Engineer: The target is a bacterial topoisomerase: MPTKRSGPLVGKCPKCGNNIVLKKSFYGCSNYPECTFTLAEHFRKKKLTKTNVKELLEGKETLVKGIKTKDRKSYNAVVKIGEKGYIDFIYV

The starting minibinder is: SPMEEFLLNLAKNYFGQMGVSEDKIDKMAKIAKKLIKVIIKYDSEDEAKKAAAELAKKLAKENGFSDDDVEIMIEAAKFLAKVYFEMKS

Structure prediction before any mutation:
């Protein structure tokens, strides 16, 4: 069973600096309702790894591998969280 | 309300994470506002998902979104309902 530990299993909120926690369906800021920052678990159809999420929250670029297209082909993309809080493509 | 603002921001982030271009996100967010208004009226997650998904499909098609974007809107509607009921509990 997961241990109860206060603090970031995931990382710090890039908007307010409080802890980001993984809820059932999304990553949310523990400072809700004062902070409404969220991050969905998937980038397109690829689930973000723990490393992906940690790097995104640190303001870094992260490599998301194996994003599936409709044709069952895959590609990689380097992404980061942009100034508006959305994930931006940097390059593929 | 704070919950509605939260859900709208969640929708915008979801659209970006699903690959919707930044200039389309604002258009889709207008639809998402309507979806949120429907979702919060329900006491059942399943009924909210169904109602929101149906409305998402209708509005996205009426506004001329591509089939891919319509699918994203439908899945967003279900996701918003899921998170709303998660946050209520």

Analyst: All structures and binding outcomes here are computed predictions, not measurements.

Engineer: Binder D68, on helix 4, forms a salt bridge with target K70. What does D68→V do?

Analyst: It is expected to make little difference, so D68 stays. Valine has no lasting contact with the target, which suggests that the salt bridge contributes little.

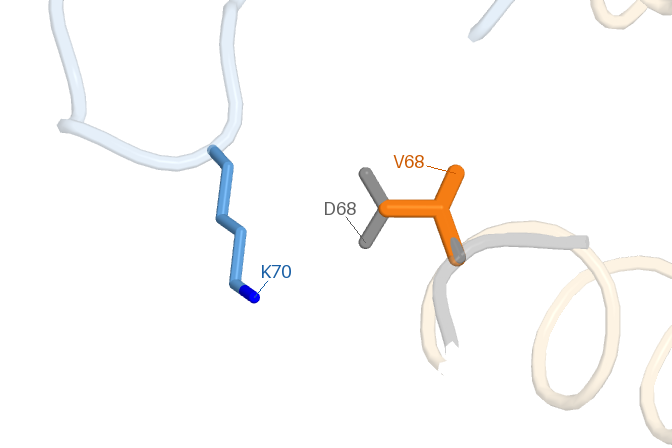
Binder edit D68→V beside target K70, with the old side chain gray, the new one orange and the target residue blue. Only one of the repeated predictions is pictured each time, with dashes for its possible hydrogen bonds; the text follows the consensus of the predictions, so the two can differ.

Engineer: On binder helix 1, P2 grazes target Y32 and G16 grazes target I87. What about P2→Y with G16→A?

Analyst: The pair is expected to help, giving the best design so far. Y2 rests against target P33, and A16 against target Y86. Binder N13 also meets that tyrosine, while binder E22 stops packing against target K84. The added nonpolar contact may explain the gain, though neither edit can be credited alone.

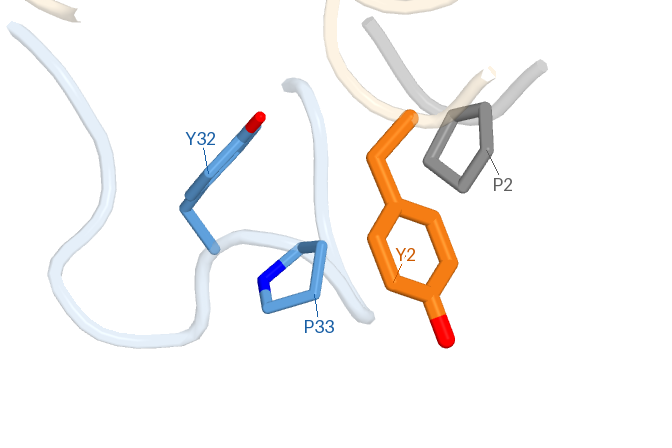
Binder edit P2→Y with target Y32 and P33.

Engineer: On binder helix 4, F79 lies against target S25 and V83 against target F26. How do F79→K and V83→Y fare together?

Analyst: They are expected to hurt badly and are dropped. No reliable bound arrangement emerges. Adding charge at one nonpolar contact and bulk at the other could spoil the fit.

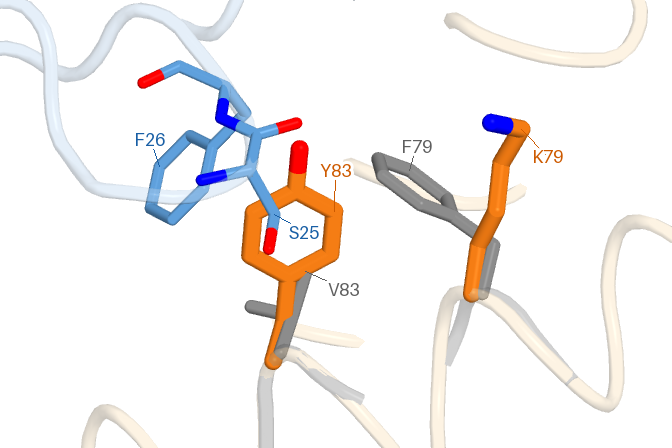
Binder edits F79→K and V83→Y, overlaid on the earlier design's pose, with target S25 and F26.

Engineer: Binder F6 nestles among target F26, Y32, T36 and T38. What happens with F6→M?

Analyst: This is expected to hurt a great deal, so F6 stays. Methionine reaches the same residues, so the contacts alone don't explain the loss. Perhaps a rigid ring fits this partly aromatic patch better than a flexible chain.

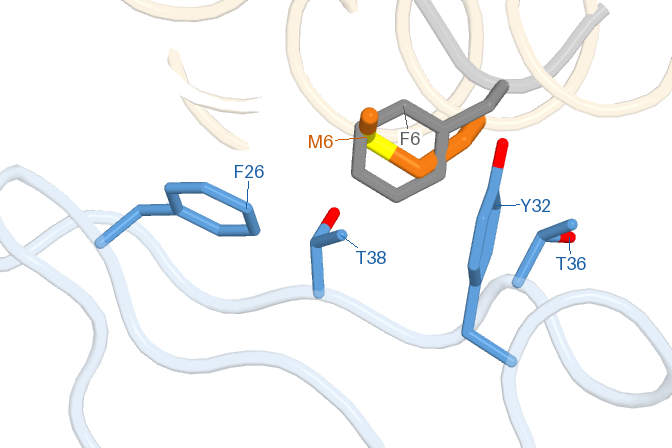
Binder edit F6→M among target F26, Y32, T36 and T38.

Engineer: Binder Q17, on helix 1, touches target L39, A40 and I87 and hydrogen-bonds to the backbones of target A40 and H42. Its own backbone bonds to that of target R44. And Q17→S?

Analyst: Serine is expected to help, and this variant becomes the best design so far. Position 17 keeps only the backbone bond. Binder M18 moves from target H42 and R44 to K45, binder L10 meets target F26, and binder E22 packs against target K84 again. A smaller side chain may let the helix settle more comfortably.

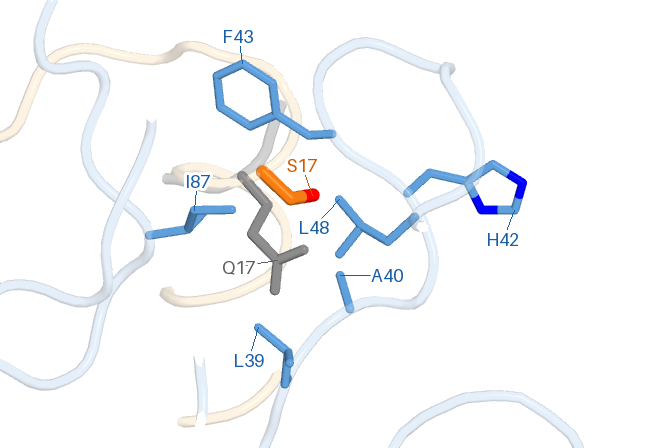
Binder edit Q17→S with target L39, A40, H42 and I87.

Engineer: Binder N13 hydrogen-bonds to the side chain and backbone of target T38, while E22, on binder helix 2, forms a salt bridge with target K84. What of N13→Y plus E22→A?

Analyst: Together they are expected to hurt severely, and neither is kept. The binder cannot be placed with confidence. Tyrosine may be too large for position 13, but its effect isn't isolated.

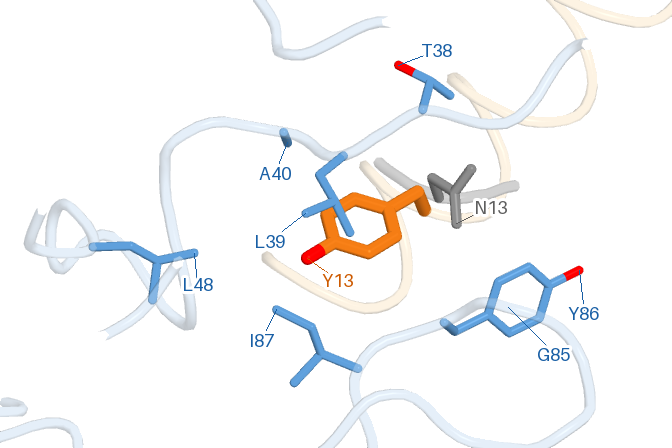
Binder edit N13→Y with target T38, L39, A40 and Y86.

Engineer: Binder A16 touches target Y86, and binder S17 has its backbone bond to target R44. Suppose we combine A16→L and S17→F?

Analyst: That is expected to hurt greatly, so both are discarded. L16 still touches target Y86, and F17 reaches target L39, F43, L48, L56, I81 and I87. However, the binder shifts, and its F6, L10 and K12 lose contact with target T36, F26 and Y86, respectively. Accommodating the extra bulk may cost more than the new packing returns.

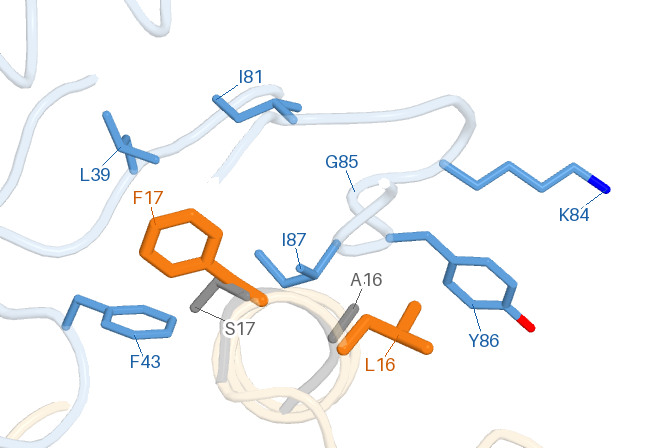
Binder edits A16→L and S17→F, with the old binder overlaid on the new pose, near target L39, F43, Y86 and I87.

Engineer: G19, in a binder loop, only brushes target R44. How does G19→R do?

Analyst: It is expected to hurt sharply, and glycine stays. Arginine lies against target F43, R44 and F89, so lost contact isn't the explanation. The loop may need glycine's flexibility, or positive charge may be unwelcome beside target R44.

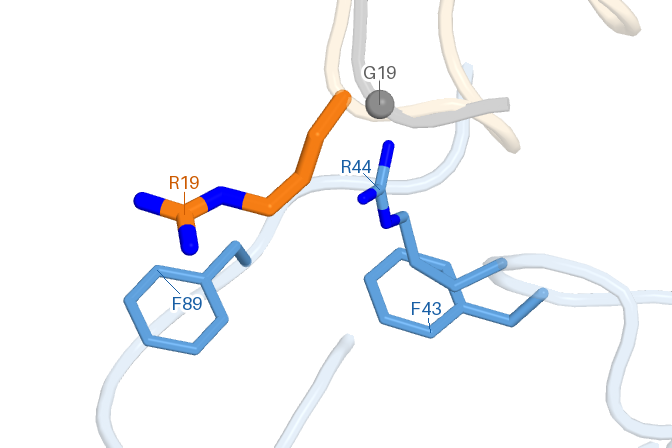
Binder edit G19→R with target F43, R44 and F89.

Engineer: Binder F6 sits against target F26, Y32, T36 and T38, while binder K82 skims target S25. What about F6→A with K82→D?

Analyst: This variant is expected to hurt binding heavily and is set aside. A6 keeps only target Y32 and T36, and D82 finds no stable partner. Losing the ring is a plausible cause, given the methionine result, though aspartate may contribute.

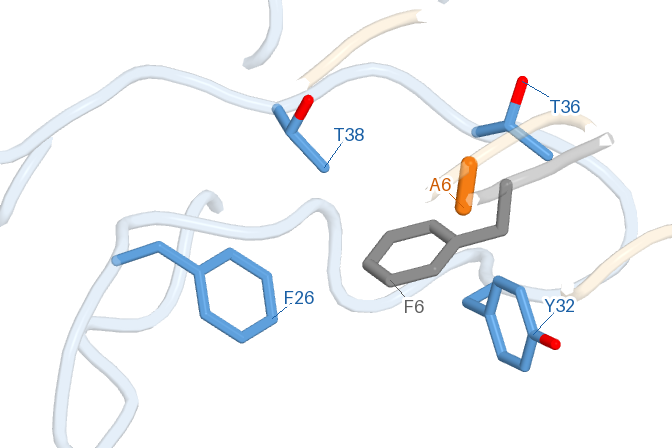
Binder edit F6→A among target F26, Y32, T36 and T38.

Engineer: Binder E22 leans on target K84 and pairs with its charge. What does E22→D change?

Analyst: The expected effect is about neutral, so E22 remains. Aspartate loses the salt bridge and sits near target D88, another negative charge. This position seems tolerant.

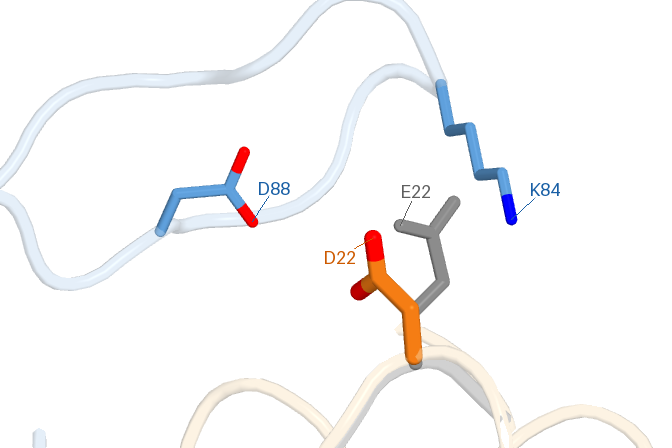
Binder edit E22→D with target K84 and D88.

Engineer: Binder K12 lies along target Y86, and binder K82 hardly reaches target S25. How about K12→I and K82→G?

Analyst: The combination is expected to hurt and isn't carried forward. I12 still meets target Y86, G82 has no persistent contact, and binder E22 loses its packing against target K84. Branched isoleucine may fit less well, or glycine may loosen helix 4.

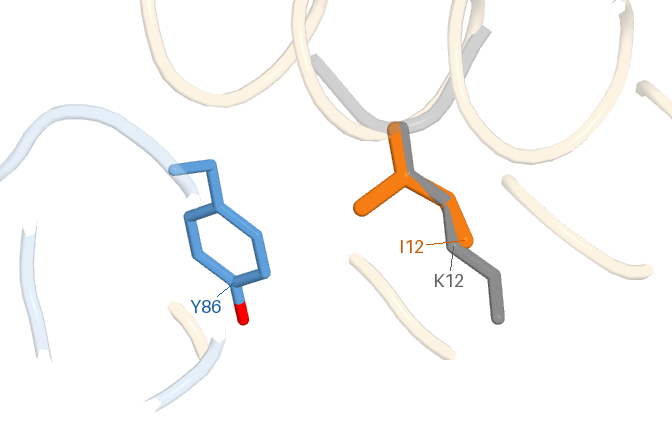
Binder edit K12→I beside target Y86.

Engineer: With binder A16 against target Y86 and binder K82 just brushing target S25, what comes of A16→K plus K82→Y?

Analyst: They are expected to hurt substantially, so the best design so far stands. There is no trustworthy pose to interpret. Crowding at position 16 would fit the leucine variant too, but both came with another edit.

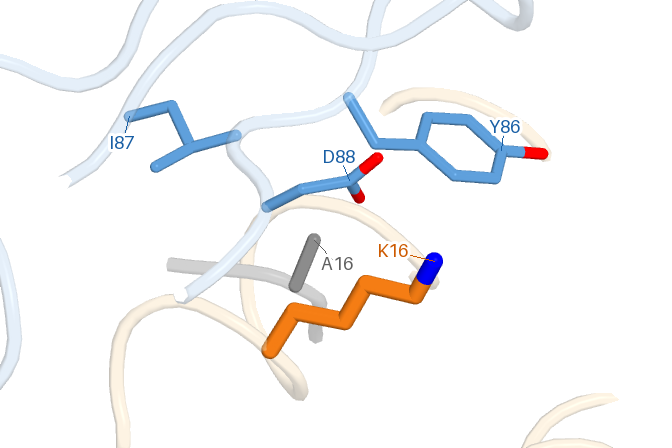
Binder edit A16→K with target Y86, I87 and D88.

Engineer: Binder N13 still hydrogen-bonds to target T38. What does N13→V do?

Analyst: Valine is expected to help and joins the best design so far. It gives up those bonds and packs against target Y86. A compact nonpolar group may suit this spot because burying an amide costs hydration that its bonds may not repay.

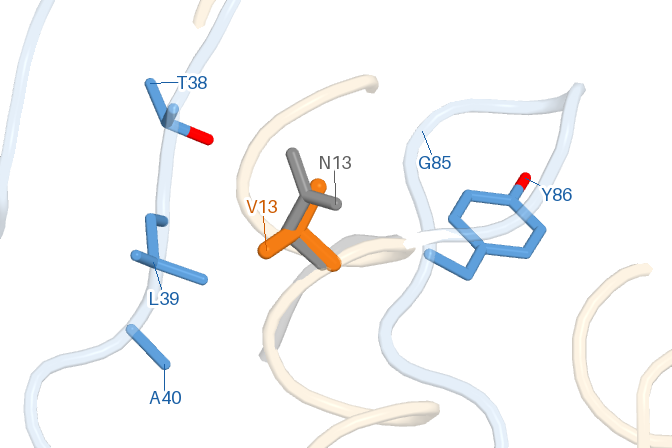
Binder edit N13→V with target T38, L39, A40 and Y86.

Engineer: Binder F6 occupies the patch around target F26 and Y32, and binder M18 touches target K45. And F6→N with M18→Q?

Analyst: These edits are expected to hurt badly, and both are left behind. No dependable placement is found. A polar amide probably replaces the ring poorly, although glutamine's share is unknown.

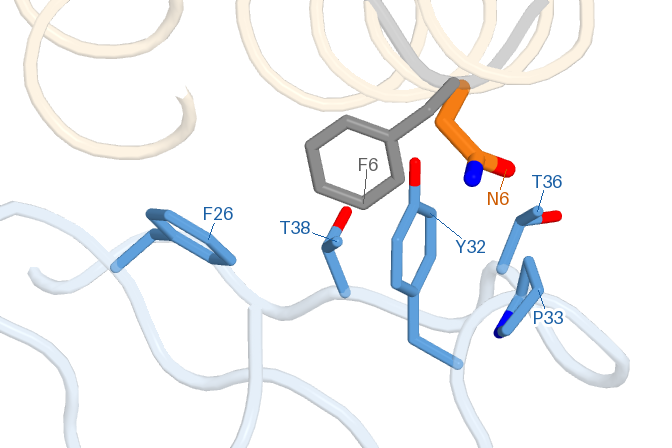
Binder edit F6→N, overlaid on the earlier design's pose, with target F26, Y32, T36 and T38.

Engineer: Binder E22 retains its salt bridge to target K84. How does E22→D fare now that binder V13 is present?

Analyst: Again it is expected to change little, and glutamate stays. D22 loses the bridge and lies near target D88, suggesting that charge pairing here matters little.

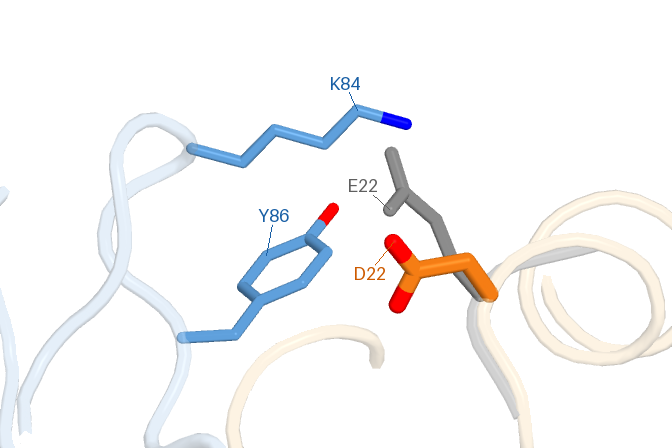
Binder edit E22→D with target K84 and Y86.

Engineer: Binder S17 bonds to target R44, backbone to backbone. What about S17→I?

Analyst: Isoleucine is expected to hurt greatly, so serine stays. The bound arrangement becomes uncertain. Alongside the glutamine and phenylalanine results, this suggests that position 17 prefers a small side chain.

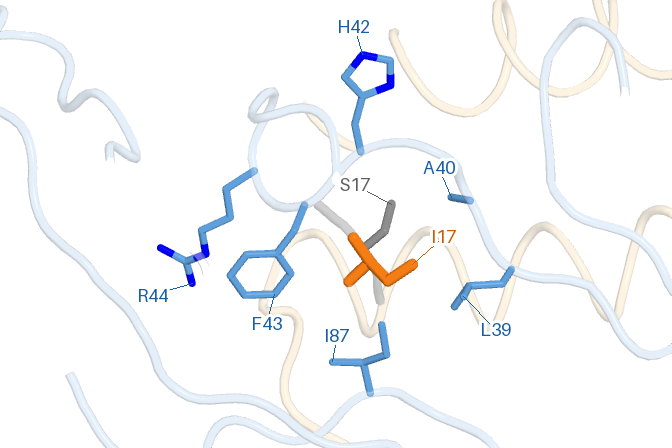
Binder edit S17→I with target L39, A40, F43, R44 and I87.

Engineer: Which design is best overall?

Analyst: The one carrying P2→Y, N13→V, G16→A and Q17→S. It has a confidently modelled interface and is predicted to bind far better than the start: SYMEEFLLNLAKVYFASMGVSEDKIDKMAKIAKKLIKVIIKYDSEDEAKKAAAELAKKLAKENGFSDDDVEIMIEAAKFLAKVYFEMKS

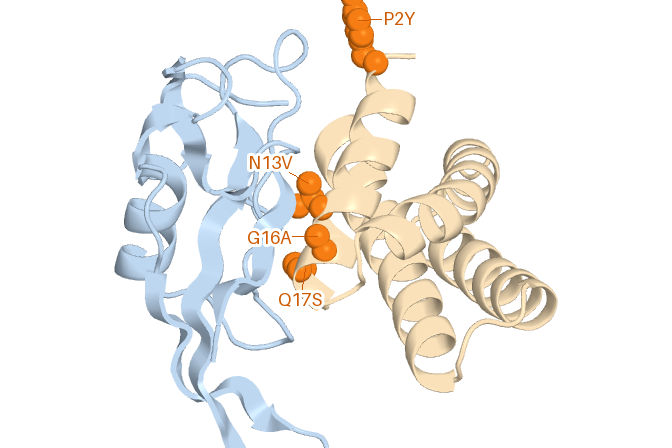
The final complex, with the target pale blue, the binder pale orange and side chains that differ from the start as orange spheres.

Engineer: What does this target want from a binder?

Analyst: The predictions favor an interface carried by binder helix 1. That means an aromatic F6 against target F26, Y32, T36 and T38, a compact nonpolar V13 against target Y86, and a small S17 whose backbone bonds to target R44. Paired edits also support binder Y2, K12 and A16, along with nonpolar F79 and V83 on helix 4, facing target S25 and F26.

They disfavor removing the ring at binder position 6, putting arginine at 19, and adding bulk at 17 or, less certainly, 13 and 16. The salt bridges from binder E22 and D68 each appear dispensable, and extra contacts alone don't ensure better predicted binding.